# Shaping a minibinder against an archaeal Trm112 family protein

A proline in a loop of the target, an archaeal Trm112 family protein, offers a partner two things: a rigid, nonpolar ring to lean on and a backbone oxygen that can accept a hydrogen bond. Here we compare variants of an 86-residue minibinder that covers this proline and its surroundings. All structures and binding effects come from computer models, and none is measured.

Target sequence: MKRRLMEILACPIDKHYPLDLLVFEEKEEIVEGLLVCSECDRWYPISDEIPQLLPDDLRESMEDLRWLAKWKERVPERVLTSGKPFSLK

Starting binder: SKLDRLEQIFLDALELVRRNELTEKDLERVIDKAGVYGDLGFYLFSIFITYSGKKLKGRVSSKEFVKRFEKRLMEAFREARIKANQ

Backbone model:
Amino acid sequence: MKRRLMEILACPIDKHYPLDLLVFEEKEEIVEGLLVCSECDRWYPISDEIPQLLPDDLRESMEDLRWLAKWKERVPERVLTSGKPFSLK
Amino acid sequence: SKLDRLEQIFLDALELVRRNELTEKDLERVIDKAGVYGDLGFYLFSIFITYSGKKLKGRVSSKEFVKRFEKRLMEAFREARIKANQ
């Protein structure tokens, strides 16, 4: 994901802009990272350079939780325990 | 109408995705064209980016995911039209 997309990406649920970005791995582009909507506390992974900005009904809980577990040392505690639509709790 | 043109931008882009012909330059053109419509264009692009990004990486999406995704995108257009009539 190119950093300039932060200028345009909005929450697919509440349309809030801009999203909060946390970068976990970056090469020429952001490879892995986290997007958080500050209005609704929904989170969206960036995985394999692709921002996963899916509405709730398209999210897969097992994949989302697996991704959170993979990055648990980097993901903010708020997202891990109370993030929407899914959390580790 | 403005909403018809905005919808056509994404329908044209979806056709390229379906044909496996979407390029990174095509995606940049979608960003530029949708940006003329402000926040609504960016919102629709944000929904679109997951599916188009997977296709650009050569990743396979299931038929069910594709069907549900396209339905959700069409619902977003329908919602925008209802709001514009209020």

Every swap is made in the binder, and each step is built on and compared with the best design so far. Residues belong to the binder unless marked as the target's.

1. What happens with T50->F and R72->L? Predicted binding is about the same. In helix 3, F50 keeps threonine's packing against target Q52 and L54 but cannot make its hydrogen bonds to the backbone of target P51 and L53. In helix 4, L72 gives up arginine's salt bridge to target D57 and its contact with target P55 and L58. The binder shifts, and new contacts, including a salt bridge from D39 to target K15, may offset the losses. The starting design stays.

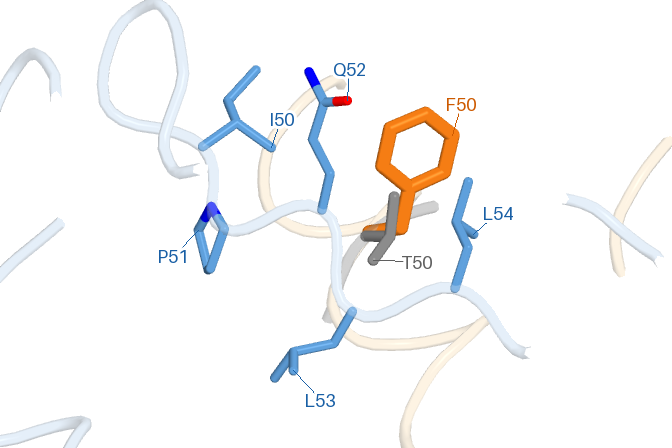
T50->F beside target P51, Q52, L53 and L54, with the old side chain in gray, the new one in orange and target residues in blue. In every panel, a dashed line is a polar contact in that particular model; the text follows the consensus of the predictions, so the two can differ.

2. Does reversing two charges in helix 4, with K67->E and R72->E, matter? The predicted effect is neutral, and neither swap is kept. Position 67 has no lasting contact in either form. E72 still touches target L58 but loses target P55 and the salt bridge to target D57, which suggests that this bridge contributes little.

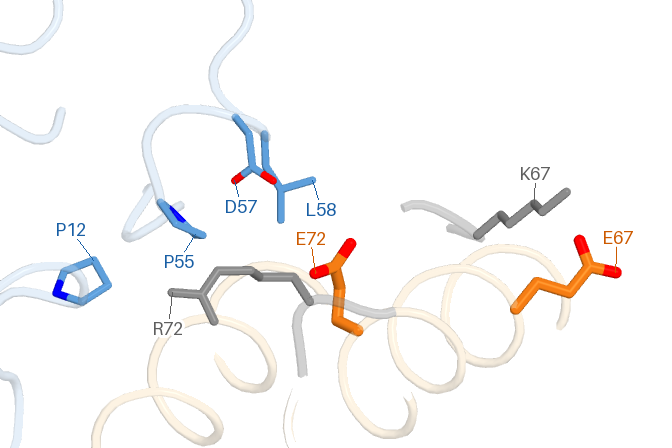
R72->E and K67->E, with target P55, D57 and L58.

3. How does the binder fare with F42->I and K54->R? It is predicted to bind about as well as before, so the pair is set aside. In helix 3, I42 holds phenylalanine's contact with target I8 and adds target Y17, while R54 forms a hydrogen bond to target Q52, which lysine only grazes. Contacts elsewhere come and go, with no net benefit.

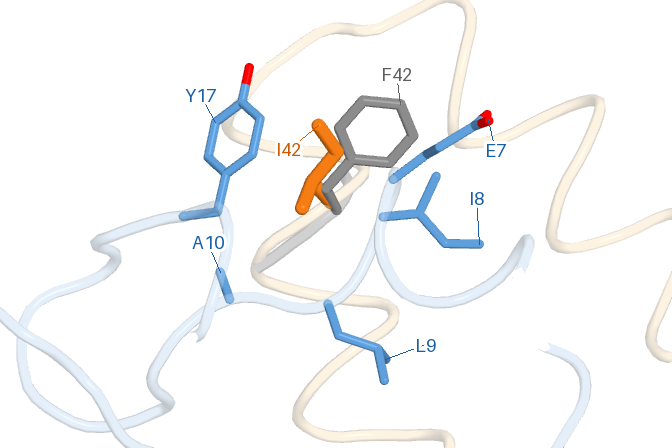
F42->I near target I8, A10 and Y17.

4. What about Y43->E with K57->Y? This pair is predicted to destabilize the complex greatly and is dropped. Both sit in helix 3: Y43 lies against target P12 and K15 and hydrogen bonds to that proline's backbone, while K57 runs along target D48, E49 and I50, pairing with the glutamate's charge. The variant has no reliable modelled position, so blaming the loss of those contacts is only an inference.

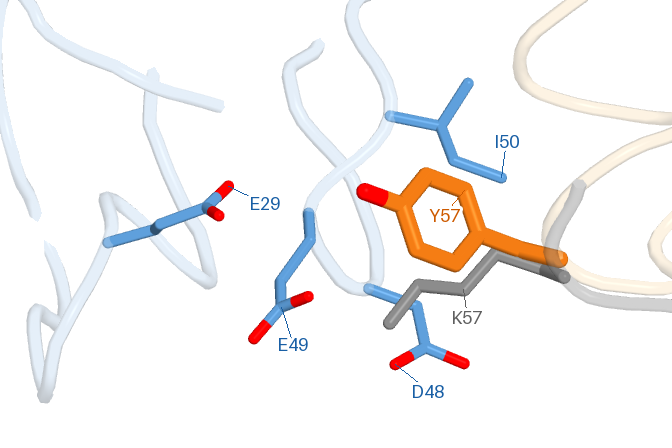
K57->Y near target D48, E49 and I50.

5. And if Y43->E comes with F69->M instead? The predicted effect is strongly negative, and the starting design remains. The swaps remove one aromatic ring from target P12 and another, in helix 4, from target L58. Losing both packing surfaces may be too much, though the new arrangement is too uncertain to inspect.

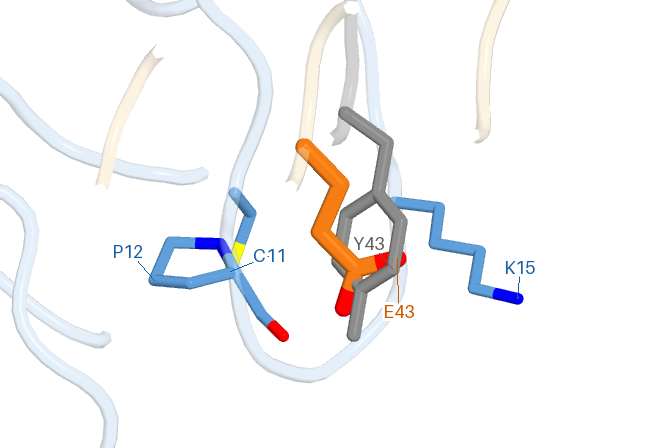
Y43->E near target C11, P12 and K15.

6. What do two tryptophans, Y43->W and K57->W, do? The variant is predicted to bind far more weakly and is discarded. It cannot be placed on the target with confidence. The larger ring may fit poorly where Y43 meets target P12, and W57 has no charge to offer target E49, but the two effects cannot be separated.

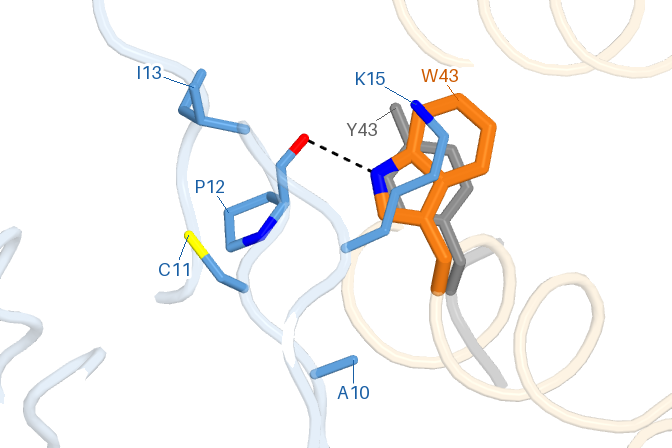
Y43->W near target A10, P12 and K15.

7. What follows from replacing two arginines, with R68->K and R72->I? Predicted binding hardly changes, and the pair is not kept. R68 touches target L58, forms a salt bridge with target E60 and hydrogen bonds to the backbone of target D57, whose side chain pairs with R72. Neither replacement keeps a steady contact, so these polar links from helix 4 appear dispensable.

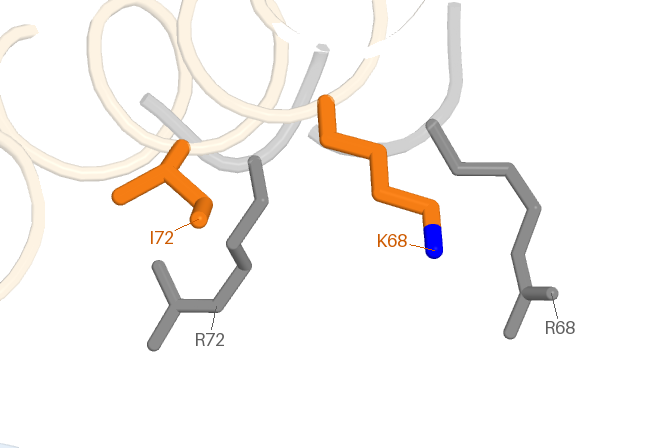
R72->I and R68->K, with the old binder laid onto the new pose and no target residue near enough to draw.

8. How do S46->Y and R68->K work together? They are predicted to weaken binding sharply and are left behind. S46, a small residue in the middle of helix 3, hydrogen bonds to the backbone of target A10. Since K68 is tolerated in step 7, crowding by tyrosine is the likelier cause, although there is no dependable structure to confirm it.

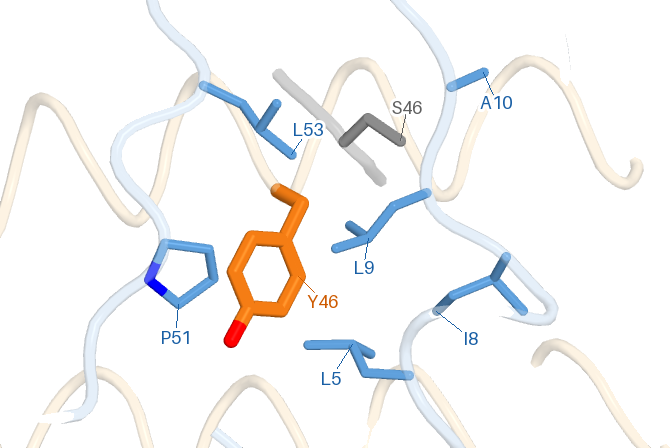
S46->Y among target I8, L9, A10 and L53.

9. What comes of E28->D with S46->F? This variant is predicted to bind worse and is dropped. E28, in helix 2, forms a salt bridge with target K2 that a shorter aspartate might miss. Phenylalanine, like tyrosine, puts a ring where serine closely approaches target A10. Either could hurt, and the binder's placement is unresolved.

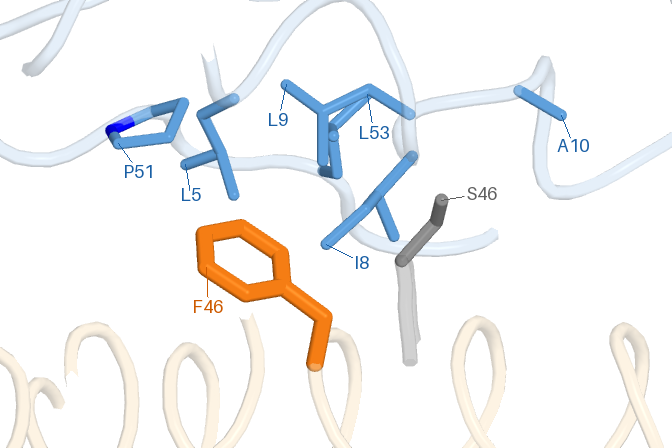
S46->F among target L9, A10, P51 and L53.

10. Do T50->V and R72->M change anything? The predicted effect is negative, so neither carries forward. Valine has threonine's shape without the hydroxyl that can bond to the backbone of target P51 and L53, and methionine cannot form a salt bridge with target D57. Step 1 survives similar losses, perhaps because that binder finds another seating, whereas this one has no convincing fit.

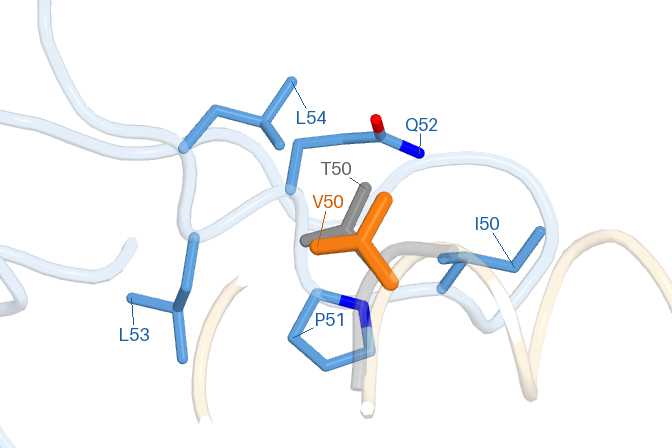
T50->V near target P51, Q52 and L53.

11. What if Y43->E is paired with K57->H? The complex is predicted to be about as stable as before, and the starting design stays. E43 loses target P12 but still touches target K15, and H57 rests against target E49 and I50 without lysine's salt bridge. Glutamate at 43 is therefore tolerable in some company, and it cannot alone explain steps 4 and 5.

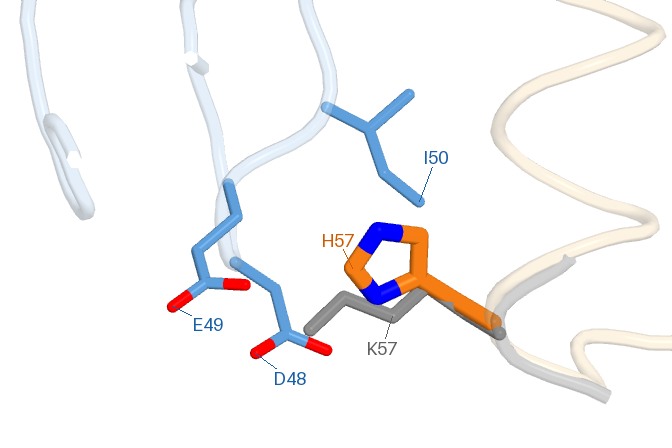
K57->H beside target D48, E49 and I50.

12. How does the interface take two new charges, Y43->R and T50->D? The binder is predicted to bind far worse, and both swaps are rejected. Arginine replaces the ring on target P12, while aspartate brings a negative charge toward the backbone of target P51 and L53. Burying an unpaired charge is generally costly, a plausible explanation in the absence of a trustworthy pose.

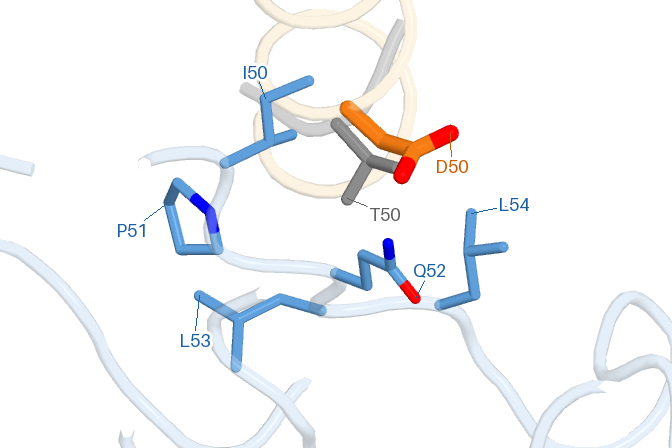
T50->D near target P51, Q52, L53 and L54.

13. What is the effect of F45->L with R72->I? The pair is predicted to stabilize the complex greatly, making this the best design so far. In helix 3, F45 presses on target I8 and L9, whereas L45 only brushes the former. I72 loses the bridge to target D57 and just grazes target L58. The gains appear elsewhere: I49 meets target L5 and Y51 meets target L54, although E24 loses its bridge to target K2. Smaller side chains may let helix 3 settle more snugly, but neither swap is tested alone.

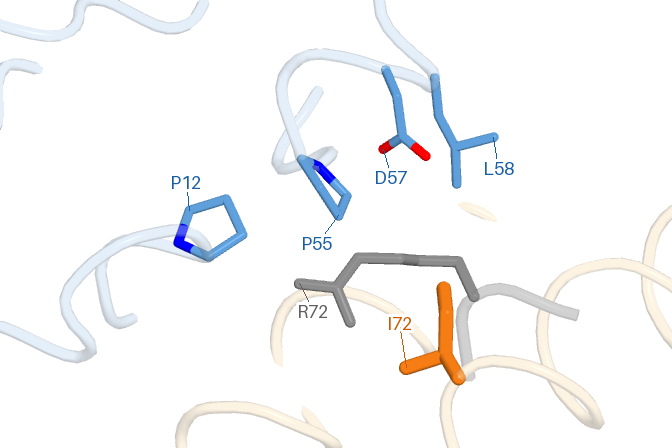
R72->I with target P55, D57 and L58.

14. On this new background, what do Y51->F and R68->K do? They are predicted to strengthen binding, and both carry forward. In helix 3, F51 keeps tyrosine's contact with target L54 and adds target L58. K68 also rests on that second leucine, which R68 by now scarcely reaches. A ring without a hydroxyl and lysine's hydrocarbon stem could each suit this nonpolar patch.

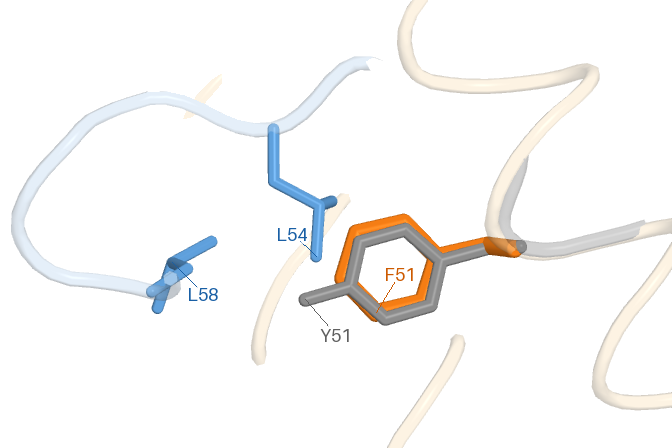
Y51->F beside target L54 and L58.

15. Where do F42->H and R59->Y lead? The variant is predicted to bind more tightly and becomes the best design so far. H42 retains phenylalanine's packing against target I8 and Y17 and adds a hydrogen bond to the isoleucine's backbone. In the loop after helix 3, Y59 trades arginine's salt bridge with target D48 for a hydrogen bond and leans on target I50. Both rings combine packing with a polar bond, which may outweigh the lost bridge between E28 and target K2.

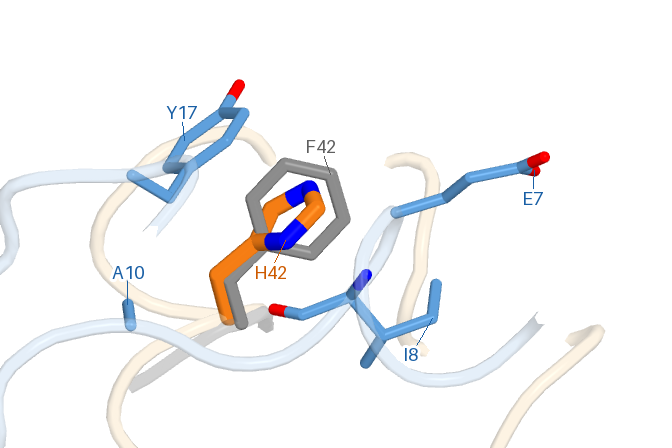
F42->H near target I8, A10 and Y17.

16. What happens when H42->Y joins I47->F? The pair is predicted to weaken binding and is not kept. Y42 still contacts target I8 and Y17 but lacks histidine's backbone hydrogen bond. In helix 3, F47 adds target L54 to isoleucine's contacts with target P12 and P55. Despite some gains elsewhere, I31 loses target I8 and F51 loses target L58, so the added bulk may disturb nearby packing.

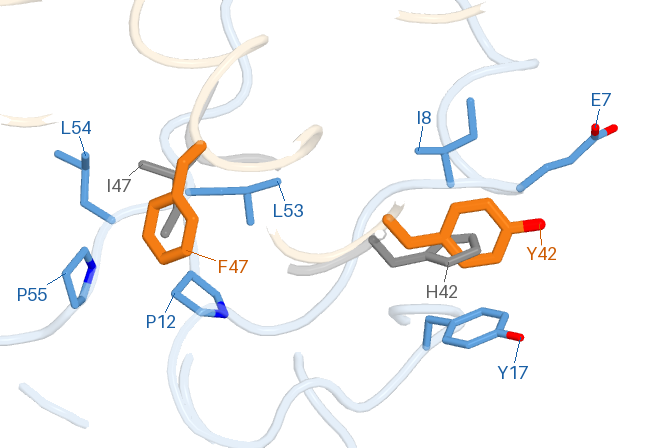
H42->Y and I47->F, with target I8, P12, Y17, L54 and P55.

17. Do E28->D and G53->L make a difference? Predicted binding is essentially unchanged, and the best design so far stands. D28 loses a faint contact with target R4. In helix 3, L53 lies against target I50 and P51, where glycine makes almost no contact. The contacts do not explain why this extra packing brings no benefit.

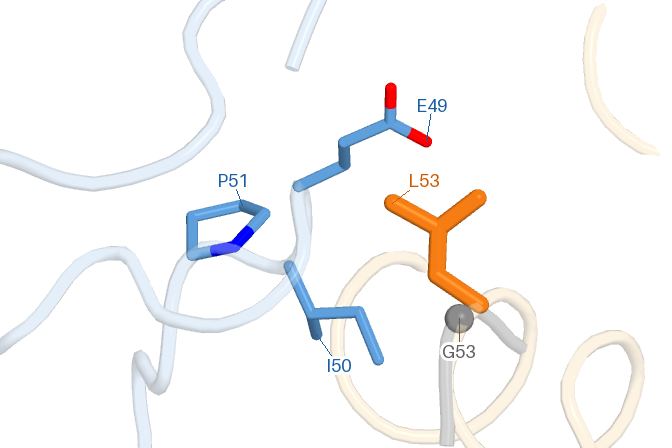
G53->L beside target E49, I50 and P51.

The best design overall is the one from step 15, carrying F42->H, F45->L, Y51->F, R59->Y, R68->K and R72->I. It is predicted to bind far better than the start, and its interface is modelled with confidence.

Final binder: SKLDRLEQIFLDALELVRRNELTEKDLERVIDKAGVYGDLGHYLLSIFITFSGKKLKGYVSSKEFVKKFEKILMEAFREARIKANQ

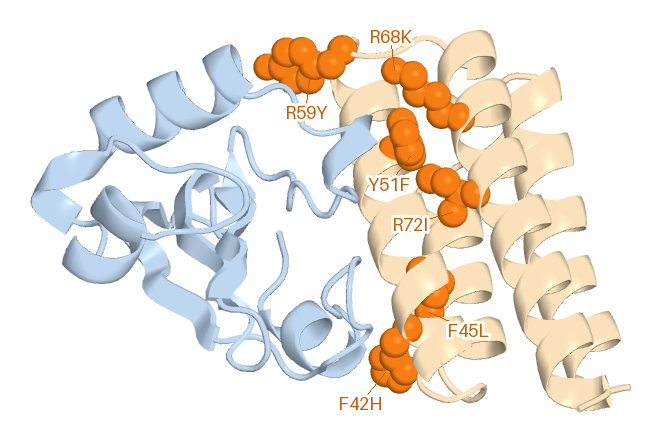
The whole final complex, with the target in pale blue, the binder in pale orange and side chains that differ from the start as orange spheres.

What does this target want from a binder? The predictions favor an interface carried by helix 3, with modest polar side chains reaching the target's backbone: H42 to target I8, S46 to target A10, and T50 to target P51 and L53. Around these they favor nonpolar packing, with I31 and L45 on target I8, I49 on target L5, Y43 and I47 on target P12, and F51 on target L54 and L58. The target's acidic D48 and E49 are met by the positive K57, with Y59 adding a hydrogen bond and covering target I50. The salt bridges from helices 2 and 4 appear optional.

The predictions argue against large rings at 46, valine or aspartate at 50, and enlarging 42 and 47 together. Replacing Y43 alongside another interface residue usually fares badly too, as do the variants with tyrosine or tryptophan at 57. Because the swaps come in pairs, these preferences are inferences, but together they favor side chains that fit without crowding and that preserve the hydrogen bonds to the target's backbone.